# A nanobody against a bacterial DUF4286 family protein

Target sequence: MLVYSVTASVVKEVAPEWLHWMQRTHIPEVMATGFFTDYTLHRLVQPVVDPERVTFNIHYRCASMGELARYRKEAAPALQQAHQQRYGERVLAFRSILSEL

Starting nanobody: QVQLQESGGGLVQPGGSLRLSCAASGFTISDYAMGWFRQAPGKEREFVAASYGESGYTNYADSVKGRFTISTDNAKNTVYLQMNSLNSGDTAVYYCAALDLRSAKPANLENMDYWGQGTQVTVSS

Predicted complex (target, then binder):
Amino acid sequence: MLVYSVTASVVKEVAPEWLHWMQRTHIPEVMATGFFTDYTLHRLVQPVVDPERVTFNIHYRCASMGELARYRKEAAPALQQAHQQRYGERVLAFRSILSEL
Amino acid sequence: QVQLQESGGGLVQPGGSLRLSCAASGFTISDYAMGWFRQAPGKEREFVAASYGESGYTNYADSVKGRFTISTDNAKNTVYLQMNSLNSGDTAVYYCAALDLRSAKPANLENMDYWGQGTQVTVSS
């Protein structure tokens, strides 16, 4: 199993609205594509790296590198564009691919 | 009560075009993955196209890519399928279907929550 990890640093003033949109709209749309089997969502409680921002992490579990590559080529551009249009620089994202041991 | 009502089917010559409509009531289409499926006589129902909420992501079966376009009009709560360059292999009953995005499930034949009654498309010379 692979984990597509998205770490988001969100300006605190928009973090409640961003979290609502993520849970109601964006994450459901990602899951509807069928590339991922499940997800988890967490908020970084400690350490506090920047008091003006809230950090979140989303882990999307994927069966294979092939499926993840297809997601990133075919679906991710539209989904990331939707996020970028809504939040711009108020959210900074770091993406990585992990392998479950 | 949820309803999906397809319209726009009919008889068309090869190479022709049709636009199917699916009017939804009882829910807001932007909260749903909206899809088109089709079933030819003697065949299993198959995926044609889907639109995935507000992101603008769309997906198509390989057999229709480049010829068919799914779109939505949120103000009319309606999803469309523009079908161009039709051929005899496109003859089928076309179904509109919806999956509540909040379920976080794949938008495929097995998971769709609601189905329309279907509209017949016939391509013949």

The site is mostly helical. One stretch of the target supplies W21, R24, T25, P28, E29, M31, A32 and T33, and another supplies R70, E74, A75, A78, L79 and A82, with loop residue G34 and strand residue Y39 completing the surface. The nanobody approaches through its CDR2 and CDR3 loops.

All structures and outcomes here are computed, not measured in experiments. Each trial mutates the parent, meaning the best design so far. Mutated positions belong to the nanobody and are numbered sequentially along its chain, not by an antibody scheme.

## CDR2 and the CDR3 contact with target G34

Trial 1. In CDR2, S55 hydrogen-bonds to the target's E29 and touches L79, while P106 in CDR3 rests on G34. What follows from S to R at position 55 and P to M at position 106?

Prediction: A large loss, with no reliable binding mode. Arginine could complement E29 in charge, but may be too long to replace serine's close hydrogen bond. Either mutation could be responsible.

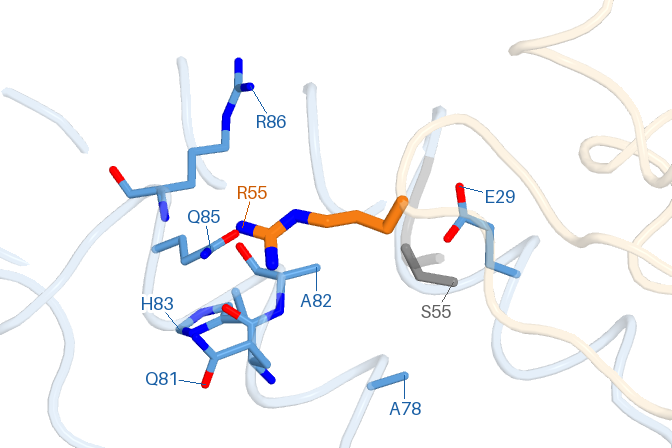
S to R at position 55, overlaid on the parent's pose near E29 and A82, with the old side chain gray, the new one orange and target residues blue. Here and below, any dashes link polar atoms that lie close in one sampled model; the text goes by what most predictions agree on, which may be fewer bonds.

Trial 2. Y57 in CDR2 lies against the target's T33 and A75, and P106 against G34. How do Y to F at position 57 and P to D at position 106 fare?

Prediction: The calculation strongly disfavors them and cannot place the nanobody with confidence. Phenylalanine removes only a hydroxyl, whereas aspartate frees the backbone and adds charge, but their effects are not separated.

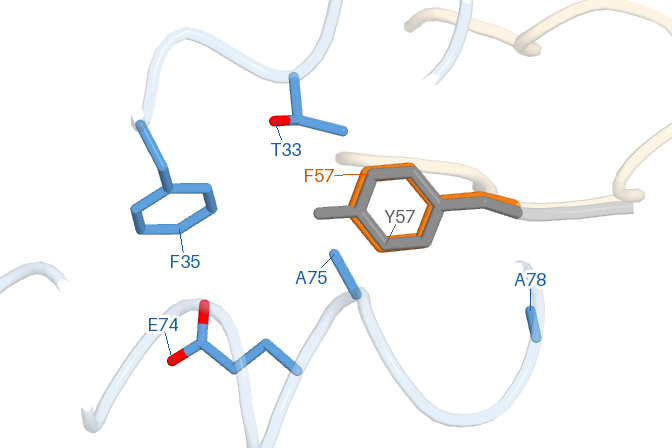
Y to F at position 57, with target T33, E74 and A75.

Trial 3. E54 in CDR2 forms a backbone hydrogen bond with the target's E29. What does E to P at position 54 do?

Prediction: The modelled interface improves, and this variant becomes the parent. P54 nestles against E29, although the old backbone bond and one bond from S55 disappear. Removing a negative charge beside a glutamate probably helps, and proline may also stiffen the loop.

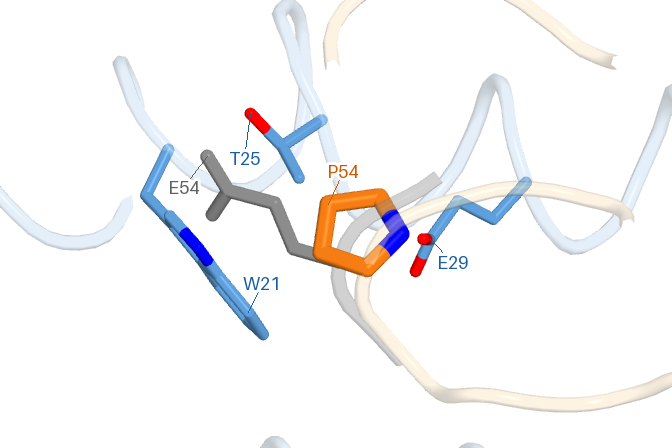
E to P at position 54, with target W21, T25 and E29.

## CDR2 along the target's helices

Trial 4. The CDR2 tyrosine Y52 covers the target's A32 and T33, and Y57 meets T33, E74 and A75. What about Y to K at position 52 with Y to P at position 57?

Prediction: A much weaker binder is expected, and no dependable pose emerges. Lysine brings charge to a small, uncharged patch, and proline may distort the backbone at 57.

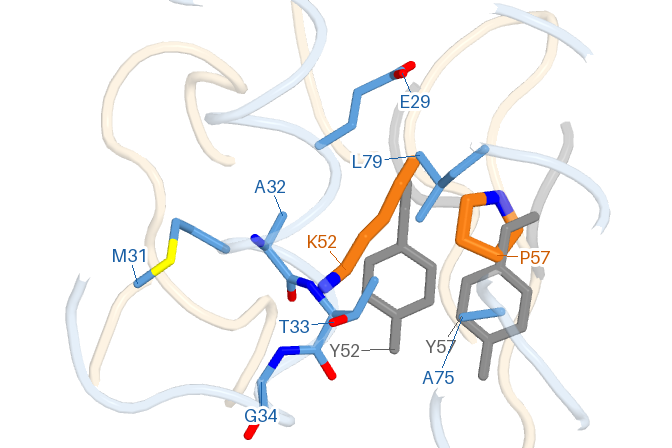
Y to K at position 52 and Y to P at position 57, overlaid on the parent's pose near target A32, T33 and A75.

Trial 5. G53 in CDR2 grazes the target's E29, and K105 in CDR3 brushes M31 and A32. What comes of G to P at position 53 and K to N at position 105?

Prediction: The modelled interface deteriorates sharply, leaving the placement uncertain. Such faint contacts do not explain the loss, though consecutive prolines at 53 and 54 might strain the loop.

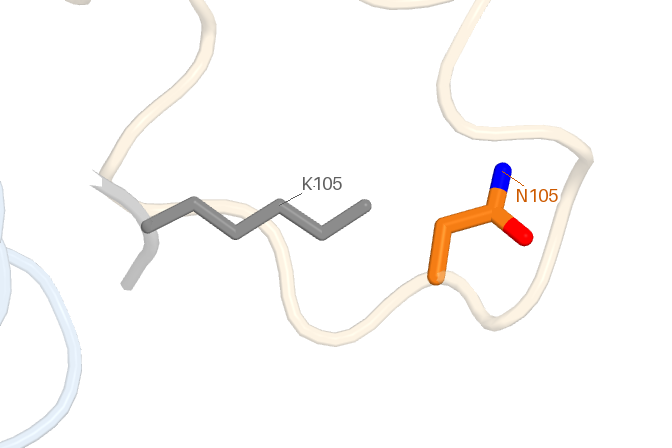
K to N at position 105, overlaid on the parent's pose, with no target residue near enough to draw.

Trial 6. G53 skims the target's E29, while R102 in CDR3 sits near the similarly charged R24. How does the design respond to G to Y at position 53 and R to K at position 102?

Prediction: The pair is heavily disfavored. Y53 hardly reaches E29, and K102 only brushes R24 and P28. Contacts shuffle elsewhere: Y52 and S55 gain ones with E29 and P54 with T25, but P54 and L101 leave E29, and A107 loses its packing against A32. Replacing glycine may reshape CDR2 without adding useful surface.

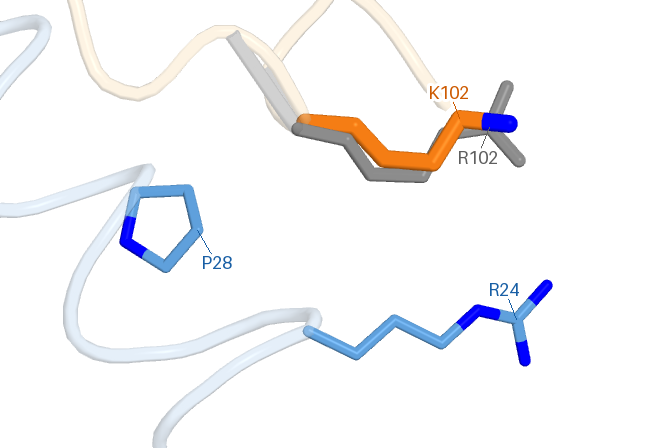
R to K at position 102, with target R24 and P28.

## The surfaces around target A75, M31 and A32

Trial 7. Y57 lies across the target's T33, E74 and A75, and A104 in CDR3 touches M31. What is the effect of Y to V at position 57 and A to V at position 104?

Prediction: A gain, and both valines pass into the parent. V57 meets A75 and L79, while V104 spans P28, M31 and Y39. Nanobody D31 gains a salt bridge to R24, P54 reaches T25, and S55 trades its L79 contact for a restored bond to E29. Compact, branched side chains seem to suit these nonpolar patches, though the credit cannot be divided.

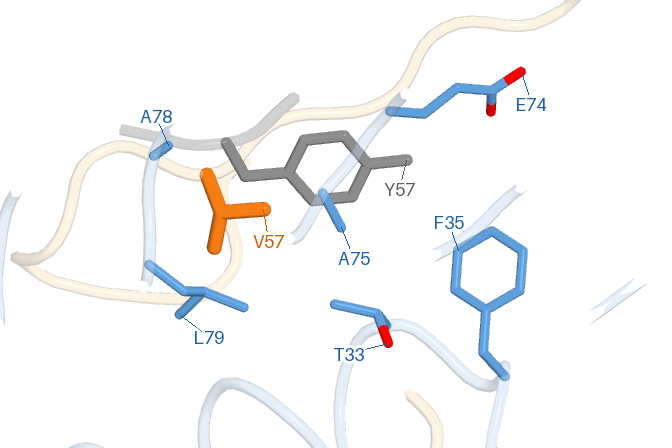
Y to V at position 57, with target T33, A75 and L79.

Trial 8. R102 remains close to the target's R24, and P106 to G34. Where do R to H at position 102 and P to L at position 106 lead?

Prediction: To a large predicted loss. H102 lies against R24 and L106 still meets G34, but the salt bridge from nanobody D31 to R24 is gone. That lost bridge, or the loss of proline's rigidity, may outweigh any relief of charge repulsion.

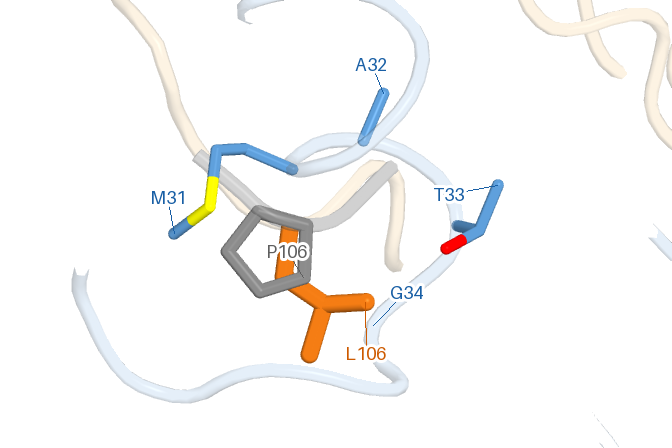
P to L at position 106, with target M31, A32 and G34.

Trial 9. Y52 sits over the target's A32 and T33, and N59 in CDR2 makes marginal contact with E74. What happens with Y to F at position 52 and N to G at position 59?

Prediction: This is expected to be a stronger binder, and it becomes the parent. F52 keeps both contacts, G59 makes no lasting ones, and V57 now also reaches E29. The ring apparently suffices without its hydroxyl, and trimming position 59 may let CDR2 settle.

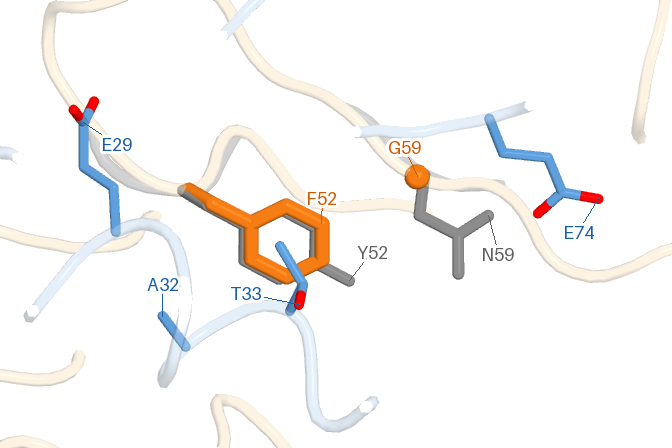
Y to F at position 52 and N to G at position 59, with target A32, T33 and E74.

Trial 10. S55 hydrogen-bonds to the target's E29, and V57 fits against E29, A75 and L79. How do S to Q at position 55 and V to I at position 57 compare?

Prediction: The modelled interface deteriorates badly. Q55 keeps the bonds and adds packing against T25 and E29, while I57 meets A78 and L79. However, the nanobody shifts: P54 loses T25 and E29, and L101 loses E29. The added bulk probably displaces neighboring contacts.

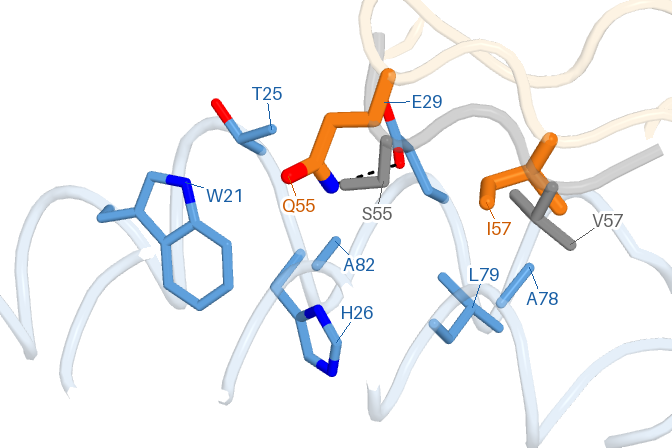
S to Q at position 55 and V to I at position 57, with target T25, E29, A78 and L79.

## Where CDR2 and CDR3 meet the target's P28 to G34

Trial 11. F52 covers the target's A32 and T33, and P106 adjoins G34. What do F to E at position 52 and P to W at position 106 bring?

Prediction: A steep loss, without a trustworthy pose. Glutamate replaces a nonpolar ring with a charge not far from the target's E29, and tryptophan may be hard to accommodate in CDR3.

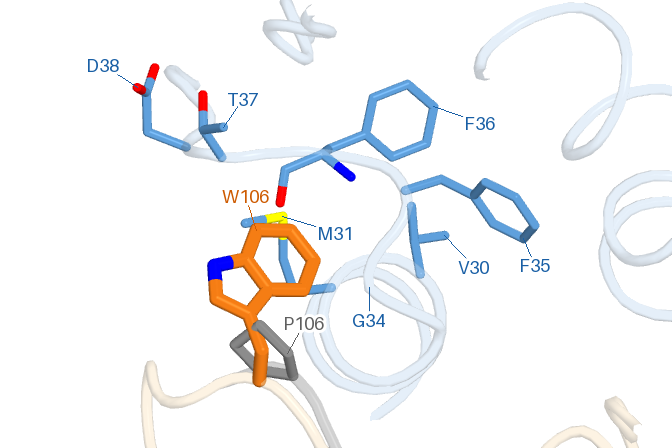
P to W at position 106, overlaid on the parent's pose near target M31, G34 and F35.

Trial 12. V57 contacts the target's E29, A75 and L79, while A107 in CDR3 touches A32 and forms a backbone-to-backbone hydrogen bond with it. What results from V to Q at position 57 and A to T at position 107?

Prediction: The calculation strongly disfavors the pair and finds no convincing arrangement. Glutamine is polar for the A75 and L79 patch, and threonine's branch could crowd the backbone bond.

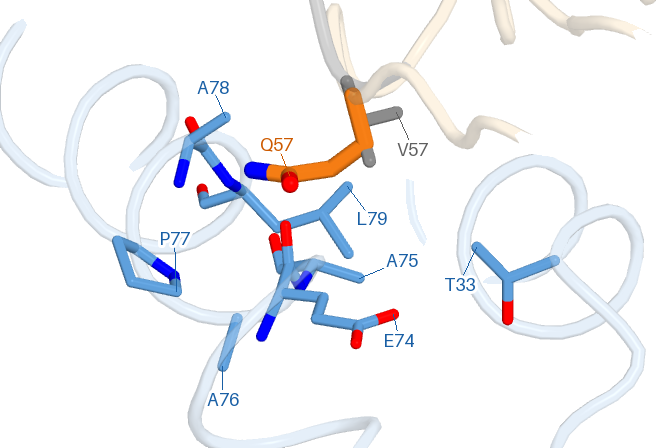
V to Q at position 57, overlaid on the parent's pose near target A75 and L79.

Trial 13. G53 lightly touches the target's E29, and V57 lies among E29, A75 and L79. What about G to N at position 53 with V to W at position 57?

Prediction: Binding is expected to be far weaker, and the pose is unresolved. Tryptophan may overfill valine's space, or the loop may depend on glycine's flexibility.

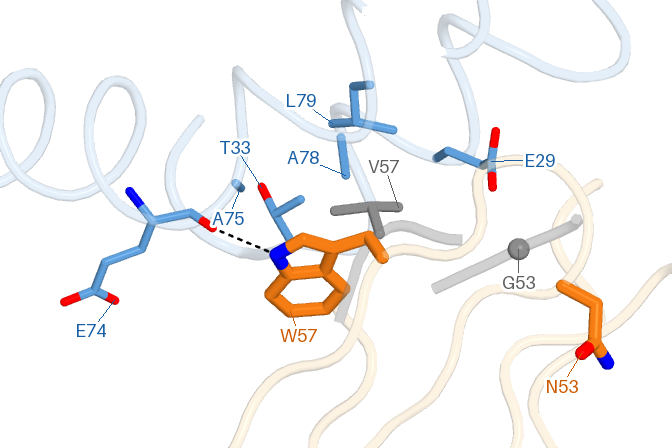
G to N at position 53 and V to W at position 57, with target E29, A75 and L79.

Trial 14. S55 bonds to the target's E29, and L101 in CDR3 leans on P28 and E29. How do S to I at position 55 and L to V at position 101 fare?

Prediction: The loss is large, and no pose is credible. Isoleucine cannot make a side-chain hydrogen bond and valine has less reach than leucine, so E29 may lose support from both loops.

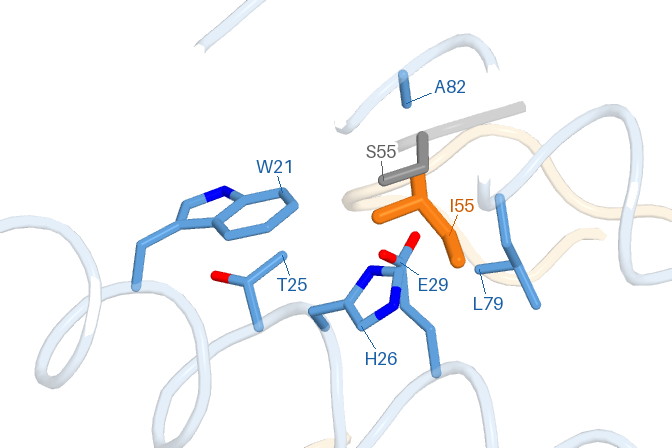
S to I at position 55, overlaid on the parent's pose near target T25, E29 and L79.

Trial 15. V57 touches the target's E29, A75 and L79, and V104 touches P28, M31 and Y39. What follows from V to Y at position 57 and V to A at position 104?

Prediction: Restoring these starting residues is strongly disfavored. Y57 returns to T33, E74 and A75, S55 regains L79, and A104 reaches only M31. This supports the value of the valines as a pair, probably through fuller nonpolar packing.

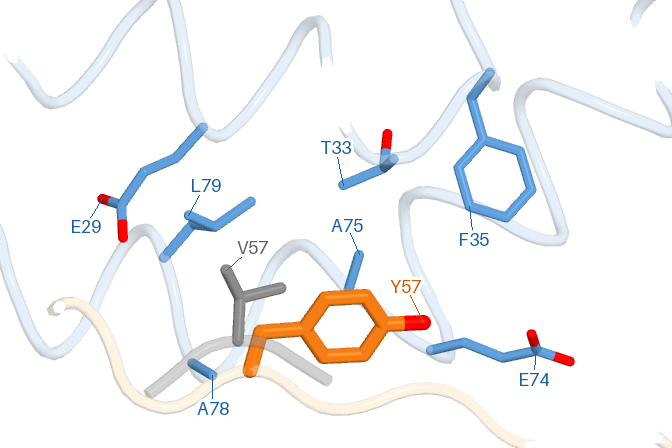
V to Y at position 57, with target T33, E74 and A75.

Trial 16. R102 neighbors the target's R24, and P106 rests against G34. What is the effect of R to K at position 102 and P to A at position 106?

Prediction: The modelled interface deteriorates greatly, with no well-defined placement. Lysine keeps the charge and alanine adds no bulk, so loop shape or arginine's particular geometry may matter.

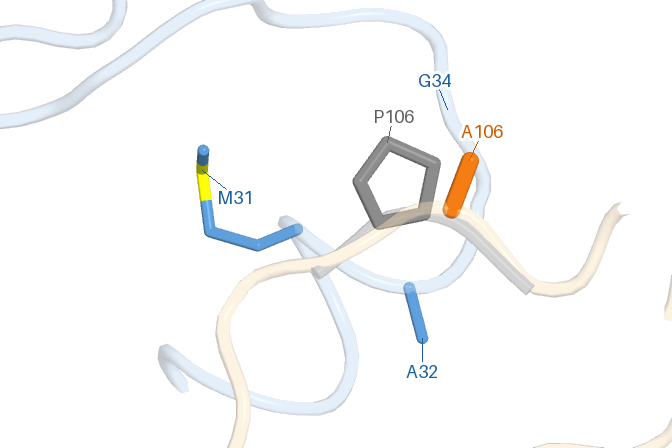
P to A at position 106, overlaid on the parent's pose near target M31, A32 and G34.

Trial 17. F52 lies on the target's A32 and T33, and L101 on P28 and E29. What comes of F to L at position 52 and L to V at position 101?

Prediction: A much weaker binder is expected. L52 keeps both contacts, but V101 only grazes P28. P54 loses E29, and V57 exchanges E29 and A75 for A78. The smaller side chains appear to loosen the fit around E29.

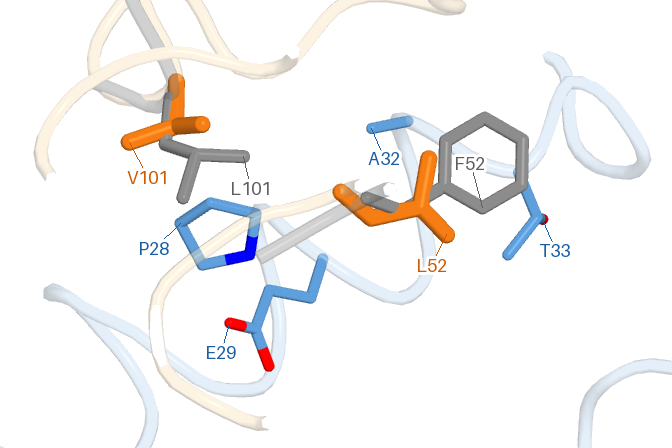
F to L at position 52 and L to V at position 101, with target P28, E29, A32 and T33.

## The whole interface

The best design comes from trial 9 and carries F52, P54, V57, G59 and V104. Its modelled interface is confident and far better than the starting one.

Final nanobody: QVQLQESGGGLVQPGGSLRLSCAASGFTISDYAMGWFRQAPGKEREFVAASFGPSGVTGYADSVKGRFTISTDNAKNTVYLQMNSLNSGDTAVYYCAALDLRSVKPANLENMDYWGQGTQVTVSS

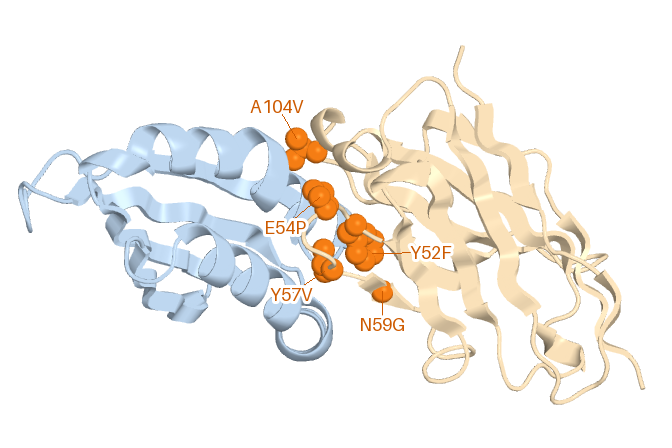
The final complex, with the target pale blue, the nanobody pale orange and side chains that differ from the start as orange spheres.

The predictions favor a close, largely nonpolar fit around the target's E29. In CDR2, that means proline at 54 against T25 and E29, a small hydrogen-bonding serine at 55, valine at 57 against A75 and L79, and an aromatic ring at 52 over A32 and T33. In CDR3, they favor leucine at 101 reaching P28 and E29, valine at 104 spanning P28, M31 and Y39, proline at 106 beside G34, and alanine at 107 bonding through its backbone to A32.

Modelled salt bridges join nanobody D31 to target R24 and framework K65 to target E74, although K65 also lies near the target's positive R70.

The calculation disfavors variants with charge at 52, more bulk at 55 or in place of V57, a shorter side chain at 101, or a replacement for G53, P106 or R102, despite the last one's proximity to target R24. These warnings all come from paired mutations, so they mark risks without assigning blame to any single position.